Side-chain swaps in a minibinder for a bacterial carrier domain

The target is a carrier domain-containing protein from Pseudomonadota.

Target sequence: MTSPATPAPGEPPNAPGDATEVRDTSSAPSPVPRALATAYVAPRNALEAQLARLWESVLAVVPIGVDDDFFDLGGESLHAFALISRVQRDLGVTLSPRDLFACSTVSAMAVAVGERRLER

Starting binder sequence: SKELEKMKEAFLEELHELYIEALEEFKKKNPDDVSPEILKKLKRIMRMMVQSHEVGDEAFEEILKQ

Predicted starting complex, target first:
Amino acid sequence: MTSPATPAPGEPPNAPGDATEVRDTSSAPSPVPRALATAYVAPRNALEAQLARLWESVLAVVPIGVDDDFFDLGGESLHAFALISRVQRDLGVTLSPRDLFACSTVSAMAVAVGERRLER
Amino acid sequence: SKELEKMKEAFLEELHELYIEALEEFKKKNPDDVSPEILKKLKRIMRMMVQSHEVGDEAFEEILKQ
Repeated sequence: MTSPATPAPGEPPNAPGDATEVRDTSSAPSPVPRALATAYVAPRNALEAQLARLWESVLAVVPIGVDDDFFDLGGESLHAFALISRVQRDLGVTLSPRDLFACSTVSAMAVAVGERRLER
Repeated sequence: SKELEKMKEAFLEELHELYIEALEEFKKKNPDDVSPEILKKLKRIMRMMVQSHEVGDEAFEEILKQ
């Protein structure tokens, strides 16, 4: 006789309990803009533009300059994993974490991606 | 899926290798020669490894749905 009414299916899915601690995290931090000391540099070619858009999507930061550093933009392990996966899917190029640490800007990544597209 | 698990495993293995390499590089330098860039790189790699272990497999699967 020890069965308290624990399961209540259809009970409140609208309890915004943990989601209510949203003081500063819920606000789309759009366009907390780059928060970087370096100046914004716009994409200079189609590949840089395409990569910048992938970075913006993964990091939820807009705009991203091509010389902005991934880690200074707040890039973390999940962002890196997503970015590497999206580059593989959308551009057909395999990158690794080593590539990200060596080419941590859109401009450097564009060079690496372009070189790998030219490999035979 | 199997492909996701292989990607995650490869990602984590390379992070581990990068950590070892960065730590060895850091140890080889004199304390006065350690540049902020090397410290920053090591800190970034360590942070990424710790985050990968903290968030677990479900977070990796979730981020790919985006």

All structures and binding effects described here, however plausible, are computed rather than measured.

1. With P31G, R44H and I63A installed, the binder is predicted to be inferior to the parent sequence, the best design so far. Histidine 44, in binder helix 2, keeps arginine's packing against target F71 and F101 but loses its salt bridges to target D69 and D72. In helix 3, the shorter A63 still meets target L78 but no longer A82, while loop position 31 makes no lasting contact. Either loss could contribute, and the variant is discarded.

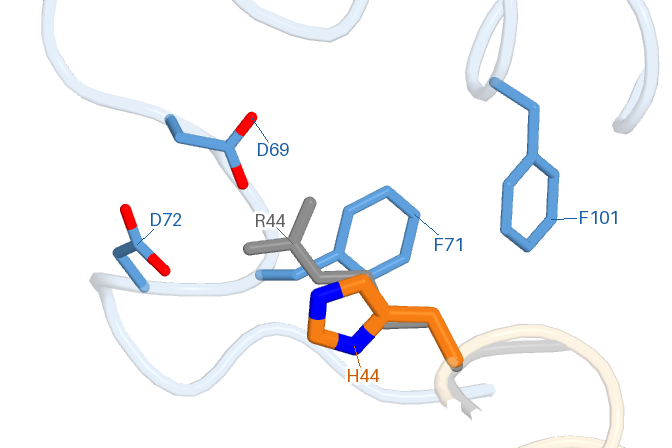
R44H near target D69, F71, D72 and F101, with the old side chain gray, the new one orange and target residues blue. Each close-up shows one of several predicted models, with close polar atoms joined by dashes; the discussion ignores those that don't recur across predictions.

2. The swaps E14I, L15Y and R44Q are made, and the computed outcome is a steep decline. In the parent sequence, E14 and L15 of helix 1 rest on target P97, and E14 pairs with target R98. Tyrosine might crowd this patch, and glutamine lacks the charge of R44, but no reliable pose emerges to test either idea.

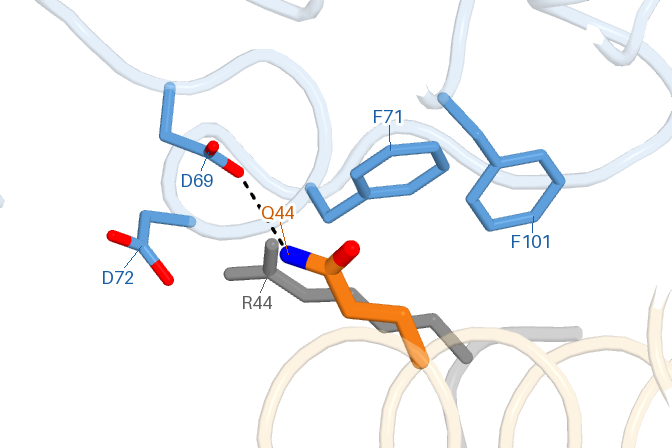
R44Q near target D69, F71, D72 and F101.

3. Modelling says E21D with V55S leaves binding about the same, so the parent sequence stays. The shorter D21 in helix 1 still pairs with target R98, although binder E14 stops doing so. Serine 55 in helix 2 touches target L78 as valine did, suggesting that a small polar residue suffices there.

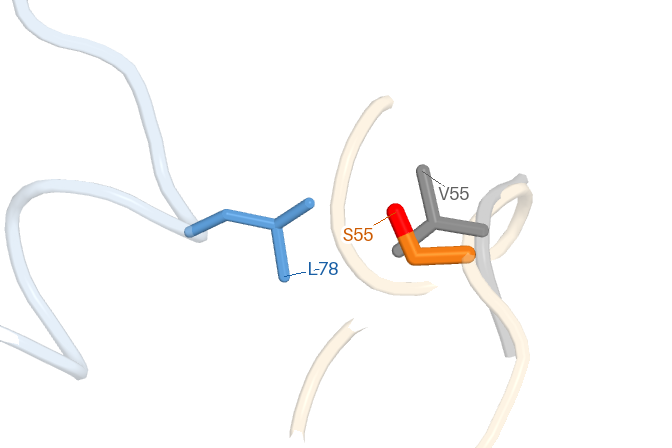
V55S beside target L78.

4. In terms of binding, K43R with K65N is expected to put the variant on par with the parent sequence, which is retained. Neither position, in helices 2 and 3 respectively, holds a steady contact with the target before or after the swap.

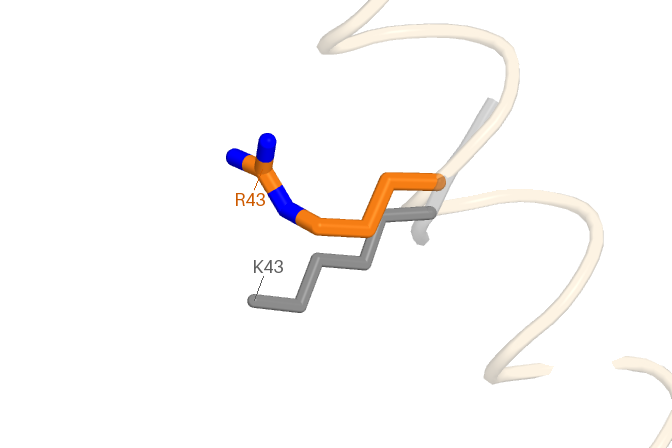
K43R, with no target residue close enough to be drawn.

5. With M7H and F11L installed, the binder is predicted to be far inferior, and its pose becomes uncertain. In helix 1 of the parent sequence, M7 lies against target F81 and S85, and F11 against target A80, F81, I84 and P97. Leucine may cover this hydrophobic patch poorly, and histidine is more polar than methionine, so either swap could be responsible.

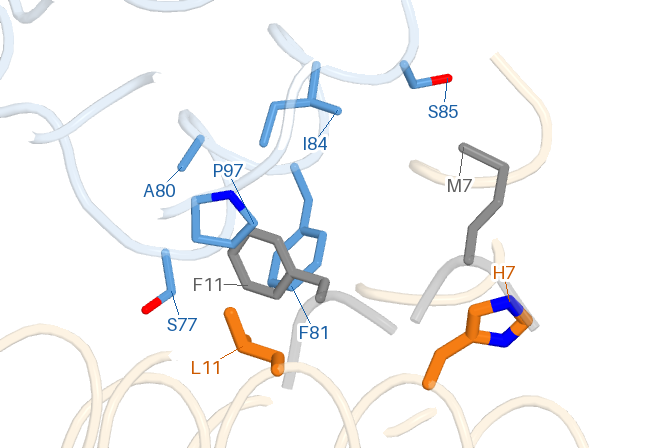
F11L and M7H near target A80, F81, I84, S85 and P97.

6. Three phenylalanines are introduced, E14F, L18F and V55F, and the computed outcome is a decline. The binder shifts on the target. F14 gives up the salt bridge to target R98 and takes the patch that binder F11 occupied, F18 reaches target F71, S77 and A80, and F55 only grazes target L78. Binder L4 and M7 lose target F81 and S85, respectively. The added bulk seems to displace a good fit.

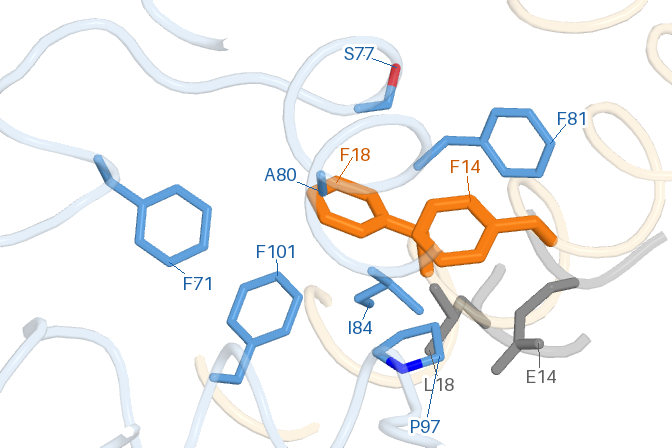
L18F and E14F near target F71, A80, F81, I84, P97 and F101, with the old binder laid onto the new pose.

7. Modelling says F11I with A59S greatly weakens the interface, leaving no dependable pose. Isoleucine is hydrophobic but lacks the reach and flat face of the ring that lay against target F81 and I84. Serine adds a hydroxyl in helix 3 where A59 met target L78. The two effects cannot be separated.

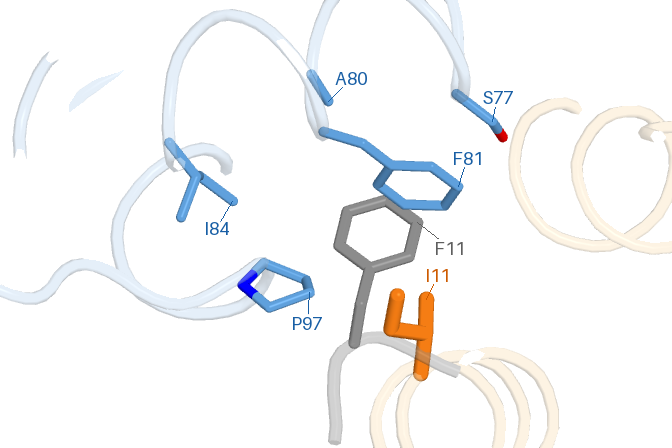
F11I near target A80, F81, I84 and P97.

8. M48F with I63A is expected to put the variant level with the parent sequence. In helix 2, F48 keeps methionine's contacts with target F71, S77, A80 and F101 and adds E76 and L100. Binder Q66 gains a backbone hydrogen bond with target R86, but A63 only brushes target L78, F81 and A82, and binder A59 leaves L78. Gains and losses may cancel, and neither swap is kept.

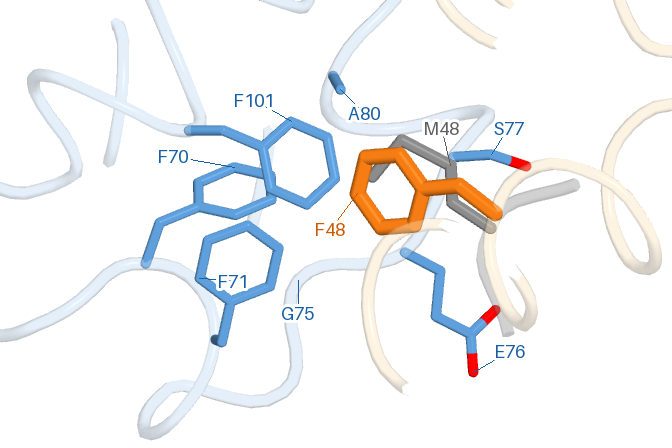
M48F near target F71, E76, S77, A80 and F101.

9. With K28A and I63A installed, the binder is predicted to be about equivalent, and the parent sequence stands. Position 28 in helix 1 has no lasting target contact, and A63 again loosens isoleucine's packing on target L78 and A82. That loss appears cheap, which points toward R44H or P31G as the cause of the decline in variant 1.

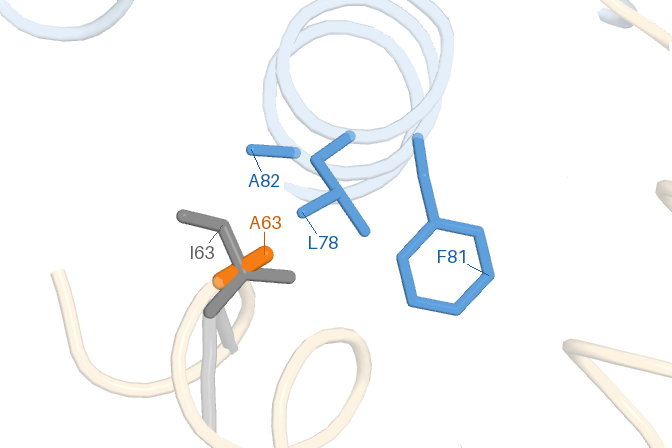
I63A near target L78, F81 and A82.

10. The swaps F11I and K41I are made, and the computed outcome is a steep decline with no trustworthy pose. Binder K41 in helix 2 has no regular partner on the target, so the likelier cause is removing the F11 ring from target A80, F81, I84 and P97, as in variants 5 and 7.

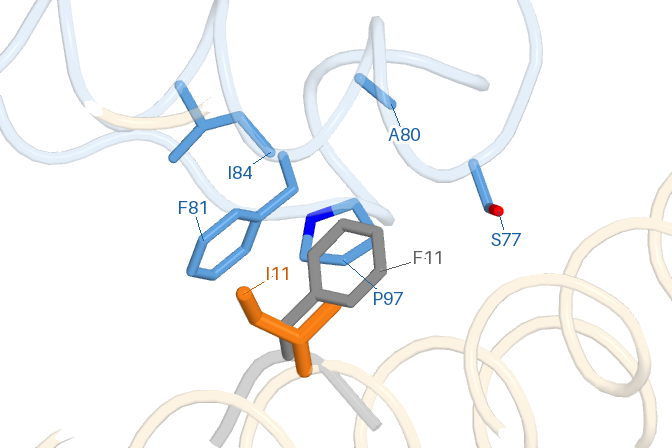
F11I near target A80, F81, I84 and P97, with the variant laid onto the pose of the parent sequence.

11. Modelling says E14Q with I45V strengthens the interface, and this variant becomes the parent sequence. Q14 stays against target P97 but, being neutral, forms no salt bridge with R98. The smaller V45 in helix 2 still packs against target F101. The contacts do not explain the gain, though they suggest that the charge at position 14 is dispensable.

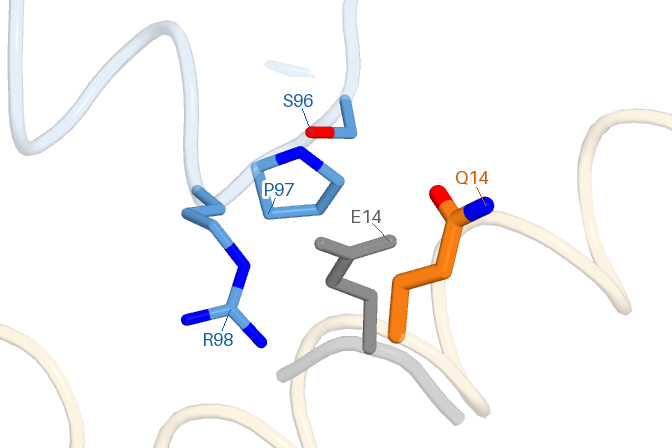
E14Q near target S96, P97 and R98.

12. P31G, I38L and L64Y are expected to make the binder superior to the parent sequence, and all three are carried forward. Only position 64, in helix 3, steadily touches the target, and tyrosine meets F81 and S85 just as leucine did. Its ring may suit the aromatic F81 better, but effects of the other swaps on the binder's fold cannot be excluded.

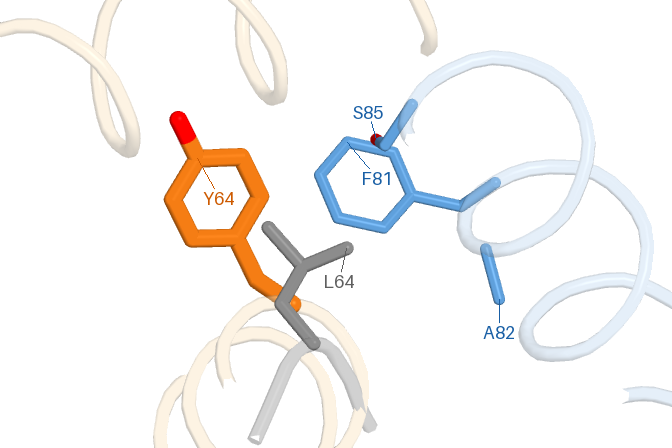
L64Y near target F81, A82 and S85.

13. With R44M and V45Y installed, the binder is predicted to be inferior. Methionine keeps the packing on target F71 and F101 but cannot form salt bridges with D69 and D72. The bulkier Y45 finds no partner beyond target F101, and binder M48 loses target A80. New contacts, including a hydrogen bond from binder Q51 to target S77, apparently do not compensate.

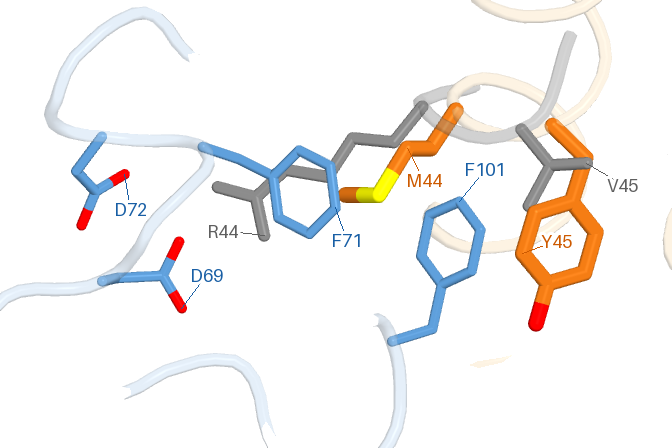
R44M and V45Y near target D69, F71, D72 and F101.

14. The swaps E21I and R44N are made, and the computed outcome is a decline. Both remove salt bridges: I21 hardly reaches target R98, and N44 keeps only the packing on target F71 and F101. Binder K40 now pairs with target D72 and binder R47 hydrogen bonds to the backbone of target G75, but binder M48 again loses target A80. Either swap could carry the cost.

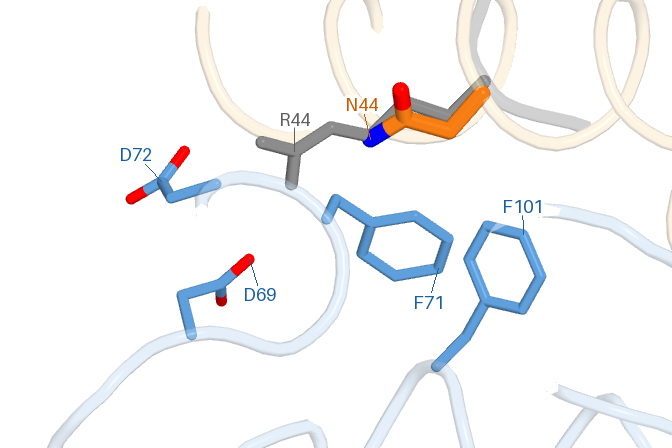
R44N near target D69, F71, D72 and F101.

15. Modelling says L15Q with F60D greatly weakens the interface, and no pose can be assigned with confidence. In the parent sequence, L15 rests on target P97, and F60 in helix 3 on target L78 and F81. A polar amide and a charged carboxylate are probably poor partners for these nonpolar surfaces, and may also disturb the binder's core.

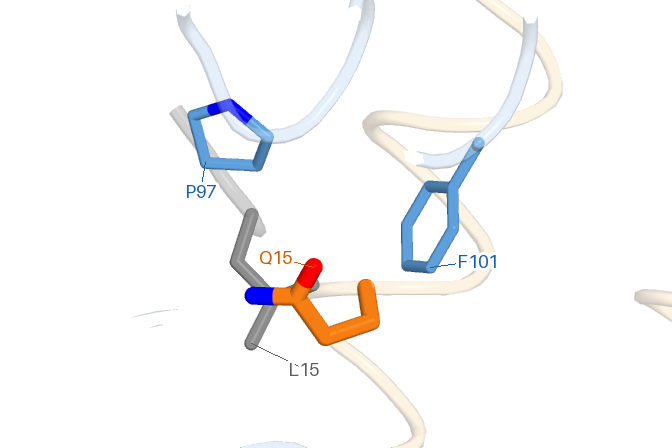
L15Q near target P97 and F101.

16. F11L with R47K is expected to leave the binder far below the parent sequence. Leucine keeps target P97 but loses A80, F81 and I84, and binder M7 loses target S85, although binder L15 and L18 add some packing. Position 47 in helix 2 has no steady contact either way, so the missing ring is the probable cause.

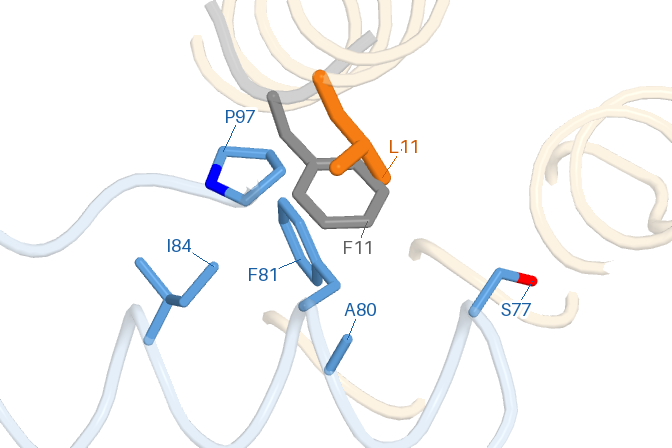
F11L near target A80, F81, I84 and P97.

17. With M48F and V55S installed, the binder is predicted to be superior, and both swaps are kept. F48 adds target E76 to methionine's contacts, and S55 stays against target L78. Binder S52 gains a hydrogen bond to target S77, while binder M7 and I63 reach target I84 and H79, respectively. Binder A59 leaves L78, and R44 loses both salt bridges, so these are apparently not essential. Each swap appeared earlier in a neutral variant, so the gain may depend on their pairing or on the changed parent sequence.

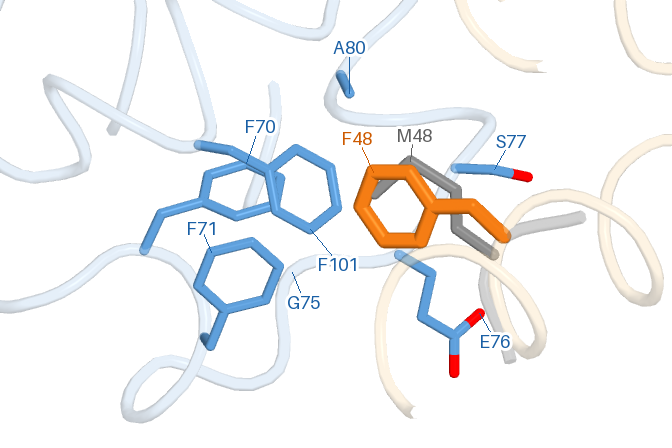
M48F near target F71, E76, S77, A80 and F101.

Variant 17 is the best design overall, carrying E14Q, P31G, I38L, I45V, M48F, V55S and L64Y. It has a confidently modelled interface and is predicted to bind far better than the starting binder.

Final binder sequence: SKELEKMKEAFLEQLHELYIEALEEFKKKNGDDVSPELLKKLKRVMRFMVQSHESGDEAFEEIYKQ

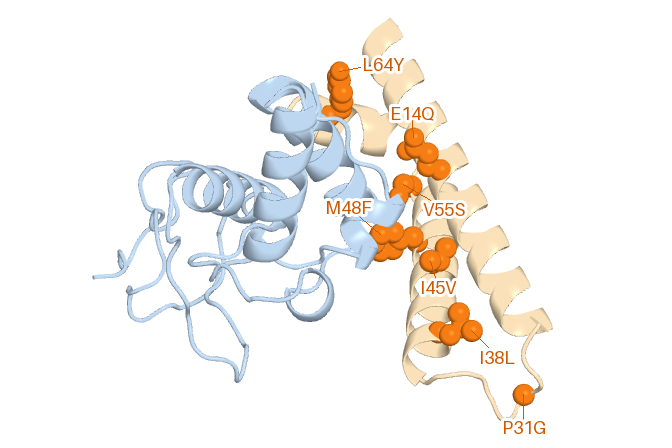
The final complex, with the target pale blue, the binder pale orange and side chains that differ from the start as orange spheres.

The predictions favor a largely hydrophobic interface with well-placed aromatic rings. The clearest preference is for phenylalanine at binder position 11, against target A80, F81, I84 and P97, since every variant with leucine or isoleucine there fares far worse. Binder L4, M7, F60 and Y64 surround target F81, while L15 and L18 cover target P97. Target F71 and F101 take a large hydrophobic residue at position 48, supported by R44 and, on F101, by V45.

Among polar residues, the predictions favor an acid at binder position 21 for target R98, and Q51 and S52 for hydrogen bonds to target S77. Neutral glutamine serves at position 14 and serine at 55. Arginine is the safest choice at 44, because every replacement appears in a poorer variant, even though its salt bridges are absent from the final model.

The predictions disfavor removing the F11 ring, making positions 15 and 60 polar together, and crowding 14, 18 and 55 with phenylalanines. Because every variant combines swaps, these preferences for individual positions remain inferences.